# Shaping a minibinder for an HTH arsR-type protein

The target is an HTH arsR-type domain-containing protein.

Target sequence: MTTEELRQHAGEATRLLKALANESRLMIMCNLAEGEMTVGQLNGVIPLSQSALSQHLALLRRDGLVKTRREAQTIYYSLIEGPASQVIQILHDIYCPSLG

Starting binder sequence: SAAAARKAELLQMKADLNDDFDDAAAVITEVFGAFGGERIERLKERAVPILRRLRDRIVQQLDERYDEIQ

Folding the sequences together gives this model.
């Protein structure tokens, strides 16, 4: 692994850890553990203004933690598979278990 | 020197990564710790070790690059 590749990997880990260290972004990712959601759906369960929620989502997307899918005029957010989604799934399973 | 500057950069990256891990673990524990002690123990047993392993792998790579610098 080159020094430049290591900087990139350390940067990815830092962005993940900083997102987990932010309560709003942590809660957004926890809600996405169940599947993709629109901004409106997230806003229904997270007590933030829609503009603040959108800003957090933009940061998560920039940092490679969430992705988007467009269906007609609707944008769906979901977790990108990796270490972040693994941690978030464990937290979700512990605190929000589902039947079936 | 250039070698000394590279070593200092690697040490700073390691320190920053360890600090970021500590901050993340603290917020996760705070947000989810209100739900009770048995759930806290499962959090410590399952979620925090994944983050620790991620940190440890990158620290190992940083240490290897540090050791290659003369």
């Amino acid at each position: 692994m080159t020094t430049e590749e290591l900087r990139q990997h350390a940067g990815e880990a830092t962005r993940l850890l900083k997102a987990l260290a932010n309560e709003s972004r942590l809660m957004i990712m926890c809600n996405l553990a169940e599947g993709e959601m629109t901004v409106g759906q997230l806003n229904g369960v997270i007590p933030l203004s829609q503009s603040a929620l959108s800003q957090h989502l933009a940061l998560l997307r920039r940092d490679g933690l969430v992705k988007t899918r467009r269906e007609a005029q609707t944008i769906y957010y979901s977790l990108i598979e990796g270490p972040a989604s693994q941690v978030i799934q464990i937290l979700h399973d512990i605190y929000c278990p589902s039947l079936g | 020197s250039a070698a000394a500057a590279r070593k200092a950069e690697l040490l700073q990256m390691k320190a920053d990564l360890n600090d970021d891990f500590d901050d993340a673990a603290a917020v996760i524990t705070e947000v989810f710790g209100a739900f009770g002690g048995e759930r806290i123990e499962r959090l410590k047993e399952r979620a925090v070790p994944i983050l620790r392993r991620l940190r440890d792998r990158i620290v190992q790579q940083l240490d290897e690059r540090y050791d290659e610098i003369q």

Every structure and every effect on binding described here is inferred by computation, and none has been measured.

## Along the binder's two helices

What happens if the binder takes on three aromatic side chains, through E9->W + I50->F + L51->W? The result is a large predicted loss. In the starting design, E9 on helix 1 forms a salt bridge with target R7. On helix 2, I50 rests against target V87 and I90, and L51 against target L20 and V87. The variant cannot be placed reliably on the target, so crowding by the rings is only a possible explanation.

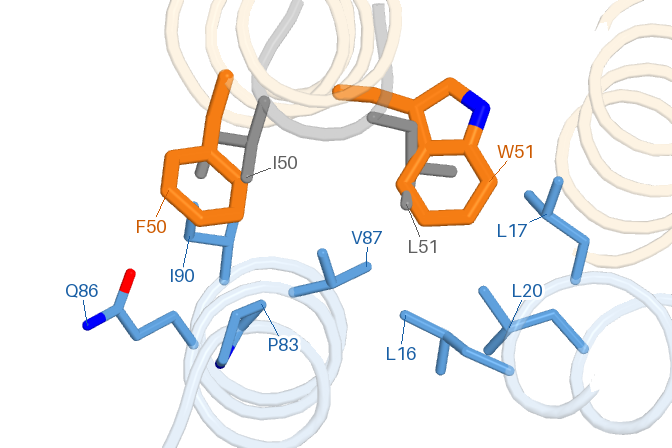
Binder substitutions L51->W + I50->F near target L20, V87 and I90, with old side chains in gray, new ones in orange and target residues in blue. Dashes in these pictures mark polar contacts in a single prediction; the text follows the consensus of the predictions, so the two can differ.

How does the starting design respond to D23->F + R39->L? This step also brings a large predicted loss. Binder D23 on helix 1 only grazes target A21, while R39 on helix 2 lies against target I94. With both charges replaced by hydrophobic groups, no dependable binding arrangement emerges to show which substitution is responsible.

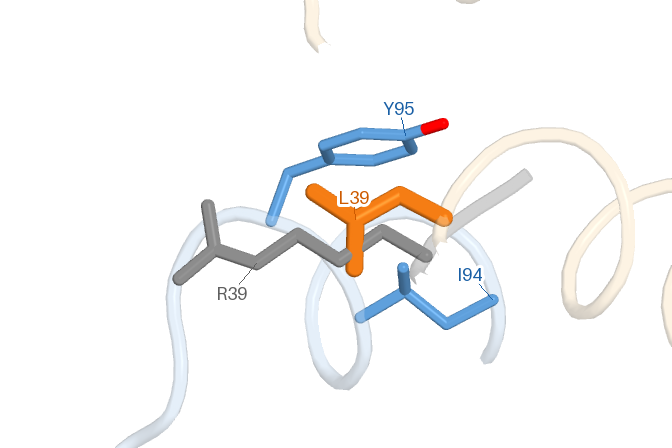
Binder substitution R39->L beside target I94 and Y95.

What about D23->N + V27->T, which roughly preserves both side-chain shapes? It gives a predicted gain and becomes the parent sequence, the design on which further substitutions are made and judged. Binder N23 remains at the fringe of target A21. T27 keeps valine's contact with A21 and adds a hydrogen bond to its backbone, and binder Q61 picks up target M1. Threonine's hydroxyl may contribute, but so may removing the charge at position 23.

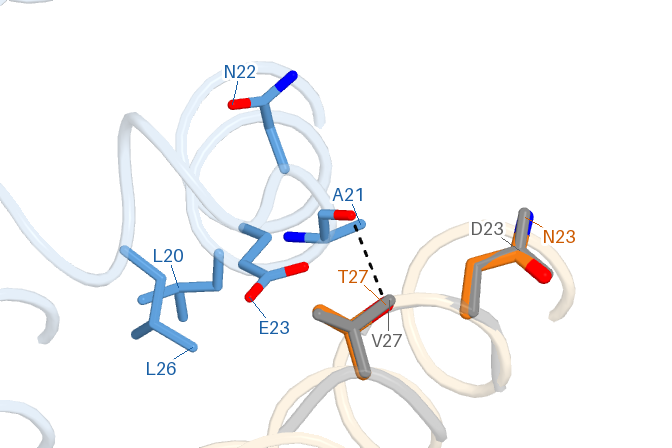
Binder substitutions V27->T + D23->N near target A21, N22 and E23.

## Around target A21 and the neighboring hydrophobic surface

Where does F21->M + F32->L + I40->Q take the new parent sequence? It leads to a predicted loss. Binder F32, late in helix 1, spans target L26, C30, L91 and Y95, whereas leucine reaches only Y95. M21 meets target L17 more fully than phenylalanine does, and neither residue at position 40 holds a steady contact. Helix 2 also gains contact with target I94 while losing some with I90, V87 and A13. The missing ring at 32 is a plausible cause, though it is not tested alone.

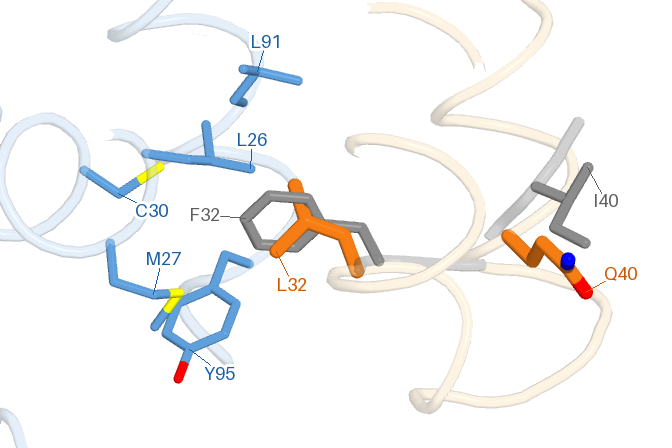
Binder substitutions F32->L + I40->Q with target L26, C30, L91 and Y95.

What does T27->N + R42->Y + R46->I do? A large loss is predicted. In the parent sequence, T27 hydrogen-bonds to the backbone of target A21, and the helix 2 arginines R42 and R46 lean on target I94 and I90, respectively. Asparagine can also form hydrogen bonds, but it lacks threonine's branching close to the backbone. The variant's placement is too uncertain to tell whether that matters.

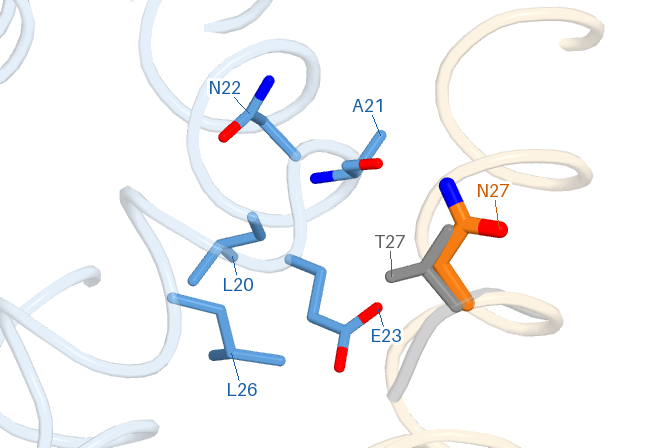
Binder substitution T27->N near target A21 and N22, with the variant laid onto the parent's pose.

How does helix 1 handle F21->V + N23->F? The pair produces a predicted loss. Binder V21 and F23 make fuller contact with target L17 and A21, respectively, which their predecessors only brush. On helix 2, however, L51 loses target L20. Added contact at the margin may come at the expense of packing nearer the center.

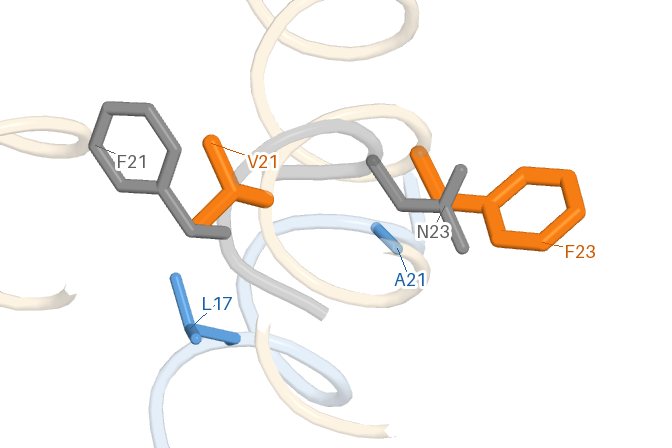
Binder substitutions F21->V + N23->F beside target L17 and A21.

What if three polar side chains turn hydrophobic, as in T27->L + R39->I + R65->M? The predicted loss is large. These binder positions meet target A21, I94 and L6, respectively, and leucine cannot supply the side-chain hydrogen bond of T27. Although all three target partners are hydrophobic, the variant finds no convincing fit, and the cause stays unresolved.

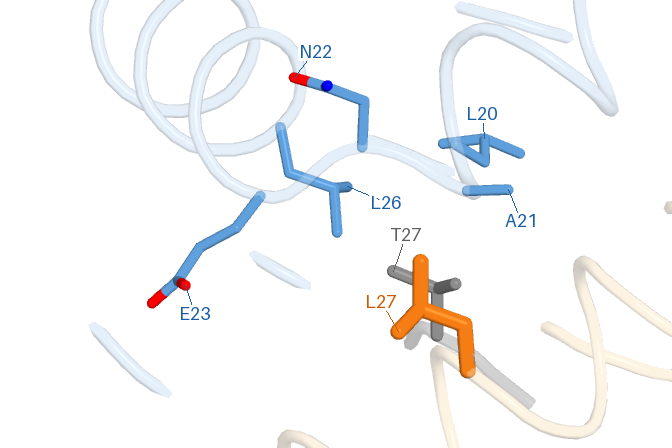
Binder substitution T27->L near target A21, N22 and E23.

## The middle of the interface, around target L17

What comes of adding positive charge with L17->R + L51->K? This step is a large predicted loss. Binder L17 sits loosely beside target A13, T14 and L17, while binder L51 nestles against target L20 and V87. There is no trustworthy model of the new complex, but a lysine among those nonpolar side chains would probably pay a price for shedding water.

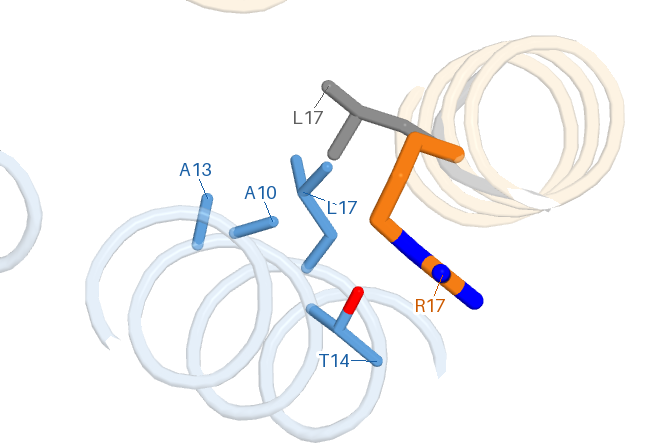
Binder substitution L17->R near target A13, T14 and L17, with the variant superimposed on the parent's pose.

And what does D20->A, in the middle of helix 1, do by itself? It delivers a large predicted gain and joins the parent sequence. Binder D20 touches target L17 and forms a salt bridge with target K18. Alanine gives up K18 and sits against target T14 and L17. Elsewhere, binder T27 loses its hydrogen bond but gains target N22, F32 gains target M27, and L43 gains target L91.

A small, helix-favoring, nonpolar residue plausibly lets the surfaces settle together better. A salt bridge in a model does not guarantee that the charged residue is the best choice.

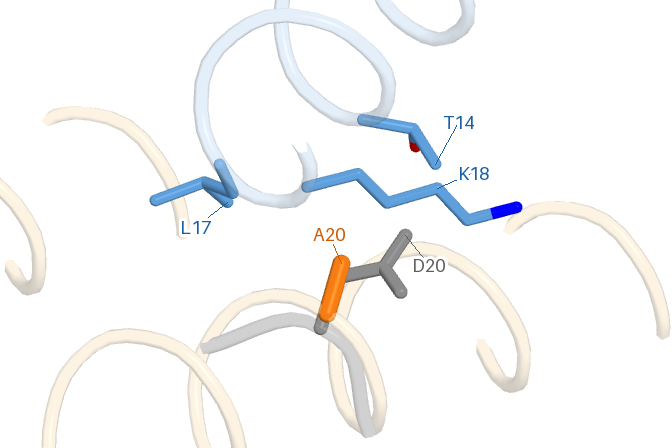
Binder substitution D20->A with target T14, L17 and K18.

Does M13->E + L54->M shift the balance? The prediction is essentially unchanged, so the parent sequence stays. Binder E13 keeps methionine's contact with target R7 and adds a salt bridge. On helix 2, M54 extends beyond target A13 to L17 and P83, while I58 gains target H9 and Q61 loses target M1. The extra contacts bring no clear net benefit.

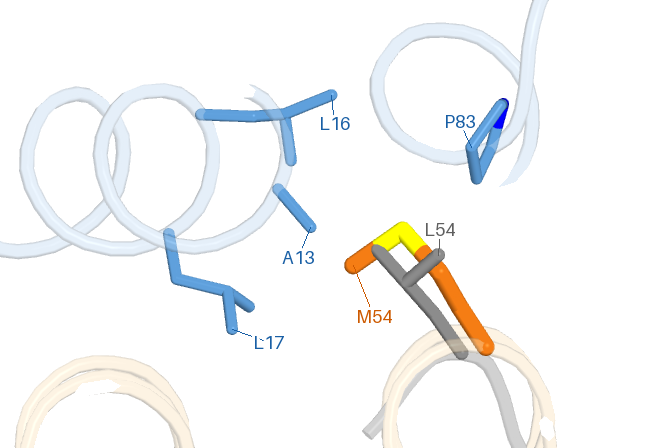
Binder substitution L54->M among target A13, L17 and P83.

## The patch around target L26 and L91

What does alanine do further along helix 1, in I28->A? Here it causes a large predicted loss. Binder I28 bridges target L26 and L91, whereas alanine hardly reaches L26. The contacts of binder A20 with target T14, T27 with target N22 and F32 with target M27 disappear too. New contacts from binder A24 and the return of the T27 hydrogen bond do not compensate. This single substitution suggests that the patch needs hydrophobic bulk at position 28.

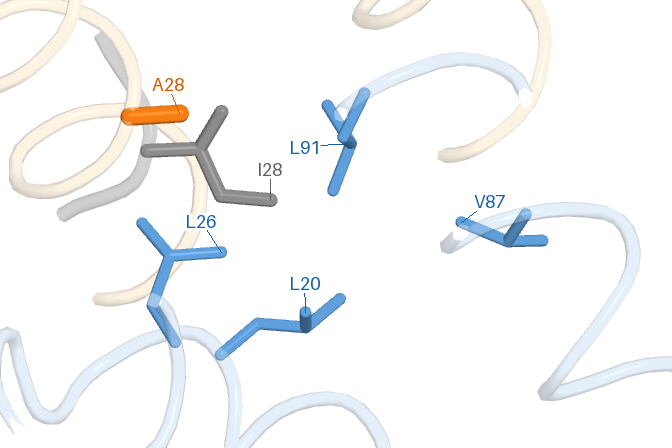
Binder substitution I28->A among target L20, L26, V87 and L91.

How does F21->V + I28->E fare? It too comes out as a large predicted loss. Binder F21 only skims target L17, but replacing I28 puts a carboxylate where the parent meets target L26 and L91. That mismatch is the likelier cause, although the variant has no well-defined position on the target and F21->V also appears in an earlier loss.

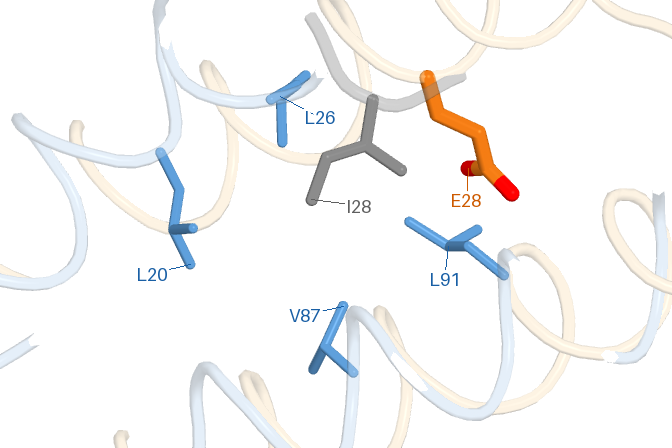
Binder substitution I28->E near target L26 and L91, with the variant overlaid on the parent's pose.

What follows from larger side chains on either side of position 28, with T27->Q + V31->W? The answer is a large predicted loss. Binder Q27 keeps target A21 but trades N22 for E23, and W31 meets target L26 and M27 where valine meets E23 and L26. Meanwhile, binder I28 and F32 both lose target L26, and F32 also loses M27. The newcomers may be displacing useful neighbors.

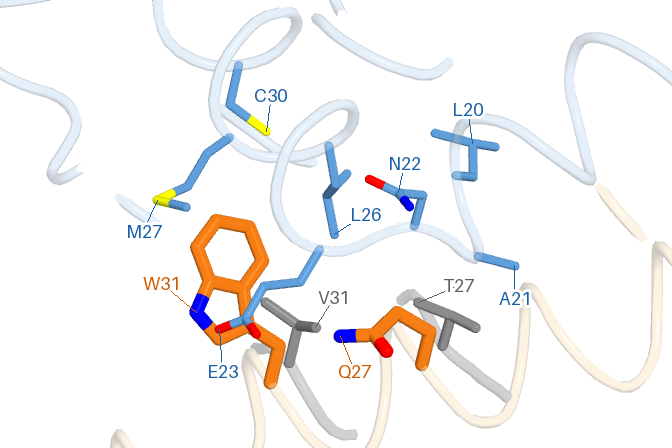
Binder substitutions T27->Q + V31->W with target A21, E23, L26 and M27.

On helix 2, what is the effect of R39->Q + R42->Q + A47->L? It amounts to a predicted loss. In the parent sequence, R39 touches target I94 and Y95 and hydrogen-bonds to the I94 backbone, while Q39 retains only Y95. Position 42 keeps target I94, and L47 adds target V87 to alanine's I90 and L91.

Helix 1 shifts its contacts much as it does with I28->A, and binder I28 loses target L26. Leucine may be acting as a wedge, or the missing arginine interactions may matter.

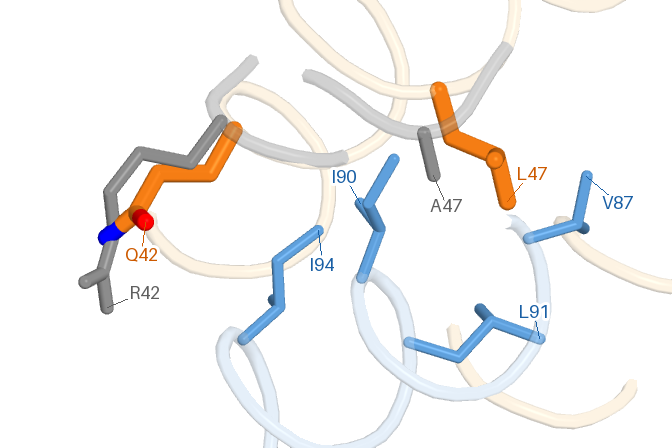
Binder substitutions A47->L + R42->Q beside target V87, I90, L91 and I94.

## The target's N-terminus and the edges of the interface

What happens with R6->E + K44->I + P49->G? This step yields a predicted gain, and all three substitutions enter the parent sequence. None of the old residues has a lasting target contact. Binder E6 now touches and hydrogen-bonds to target T3, I44 grazes target I94, and G49 still has no steady partner.

Binder F32, F35 and I40 all gain target I94, while F32 gives up target Y95, including a backbone hydrogen bond, and V31 loses target L26. Removing a proline from helix 2 could relieve strain, but its contribution cannot be separated from the others.

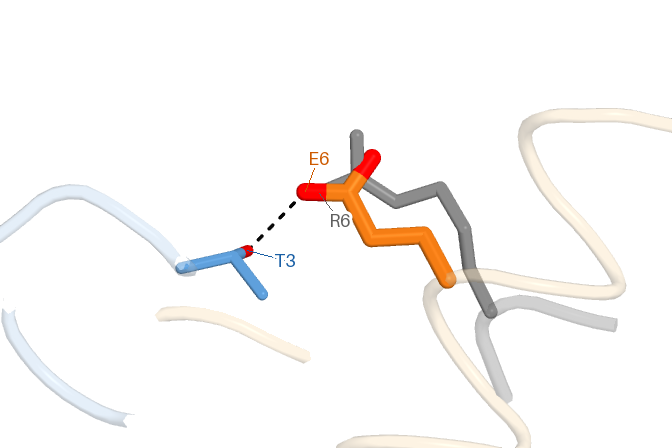
Binder substitution R6->E beside target T3.

Does T27->I + R46->L + I58->Y make a difference? Neither a clear gain nor a loss is predicted, and the parent sequence is kept. Binder I27 meets target A21 and N22 just as threonine does, while L46 loosens the contact with target I90. Y58 adds target M1 and A13 to H9 and A10, but Q61 loses target L6. These effects may be small or may cancel.

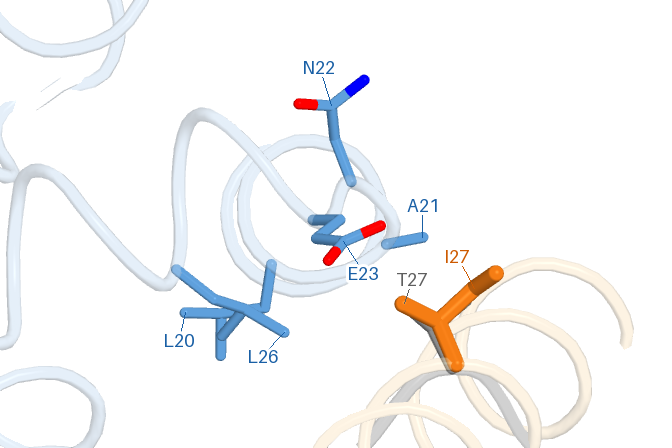
Binder substitution T27->I near target A21 and N22.

What about Q61->H, toward the end of helix 2? Predicted binding holds level, so the substitution is not carried forward. Histidine preserves the contact with target L6 and also reaches target M1. A chain terminus is often mobile, which could explain why touching it adds little.

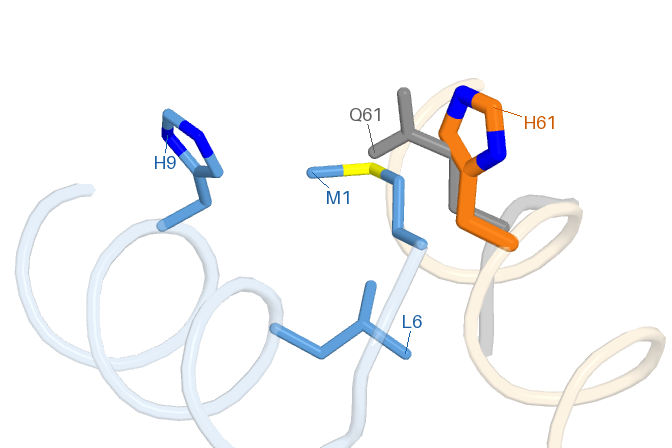
Binder substitution Q61->H with target M1, L6 and H9.

How does E6->Q + T27->V compare with the parent sequence? The prediction is about the same, and the parent stays. Binder Q6 retains the hydrogen bond to target T3, though with less packing, and V27 keeps target A21 and N22. In this background, neither the charge at 6 nor the hydroxyl at 27 appears essential.

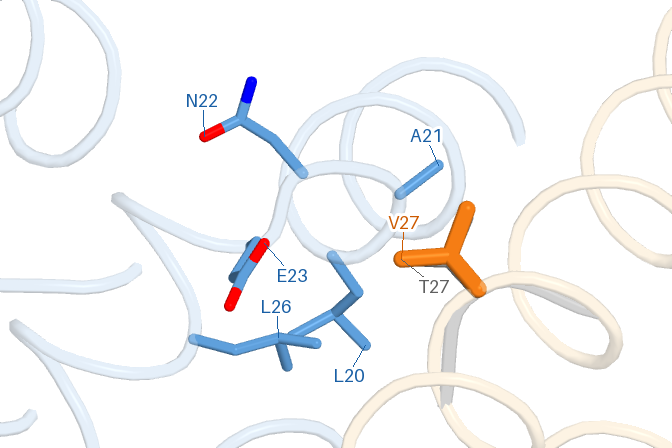
Binder substitution T27->V near target A21 and N22.

## The interface as a whole

The best design of the series carries R6->E + D20->A + D23->N + V27->T + K44->I + P49->G. It shows a large predicted gain over the start, with a confidently modelled interface.

Its sequence is: SAAAAEKAELLQMKADLNDAFDNAAATITEVFGAFGGERIERLIERAVGILRRLRDRIVQQLDERYDEIQ

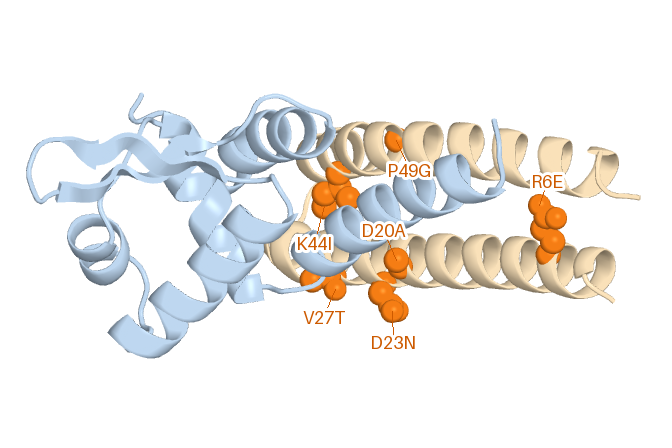
The final complex, with the target in pale blue, the binder in pale orange and side chains that differ from the start as orange spheres.

The predictions favor a closely fitted hydrophobic center. The clearest evidence comes from single substitutions: binder position 20 prefers small, nonpolar alanine to aspartate opposite target T14 and L17, and position 28 needs bulk like isoleucine's against target L26 and L91. Combined substitutions suggest keeping aromatic F32 near target L26 and C30, compact V31 and A47, and aliphatic I50 and L51 against target V87.

The edges appear more tolerant. At binder position 27, the beta-branched residues threonine, valine and isoleucine all fit beside target A21 and N22, while asparagine, leucine and glutamine appear only in combinations with large predicted losses. At position 6, either glutamate or glutamine can hydrogen-bond to target T3. The favored design also has I44 and lacks the helix 2 proline, though neither change is tested alone.

The predictions argue against charge at binder positions 28 and 51, and against enlarging central side chains at the expense of their neighbors' packing. An added contact or salt bridge is not enough by itself to improve predicted binding.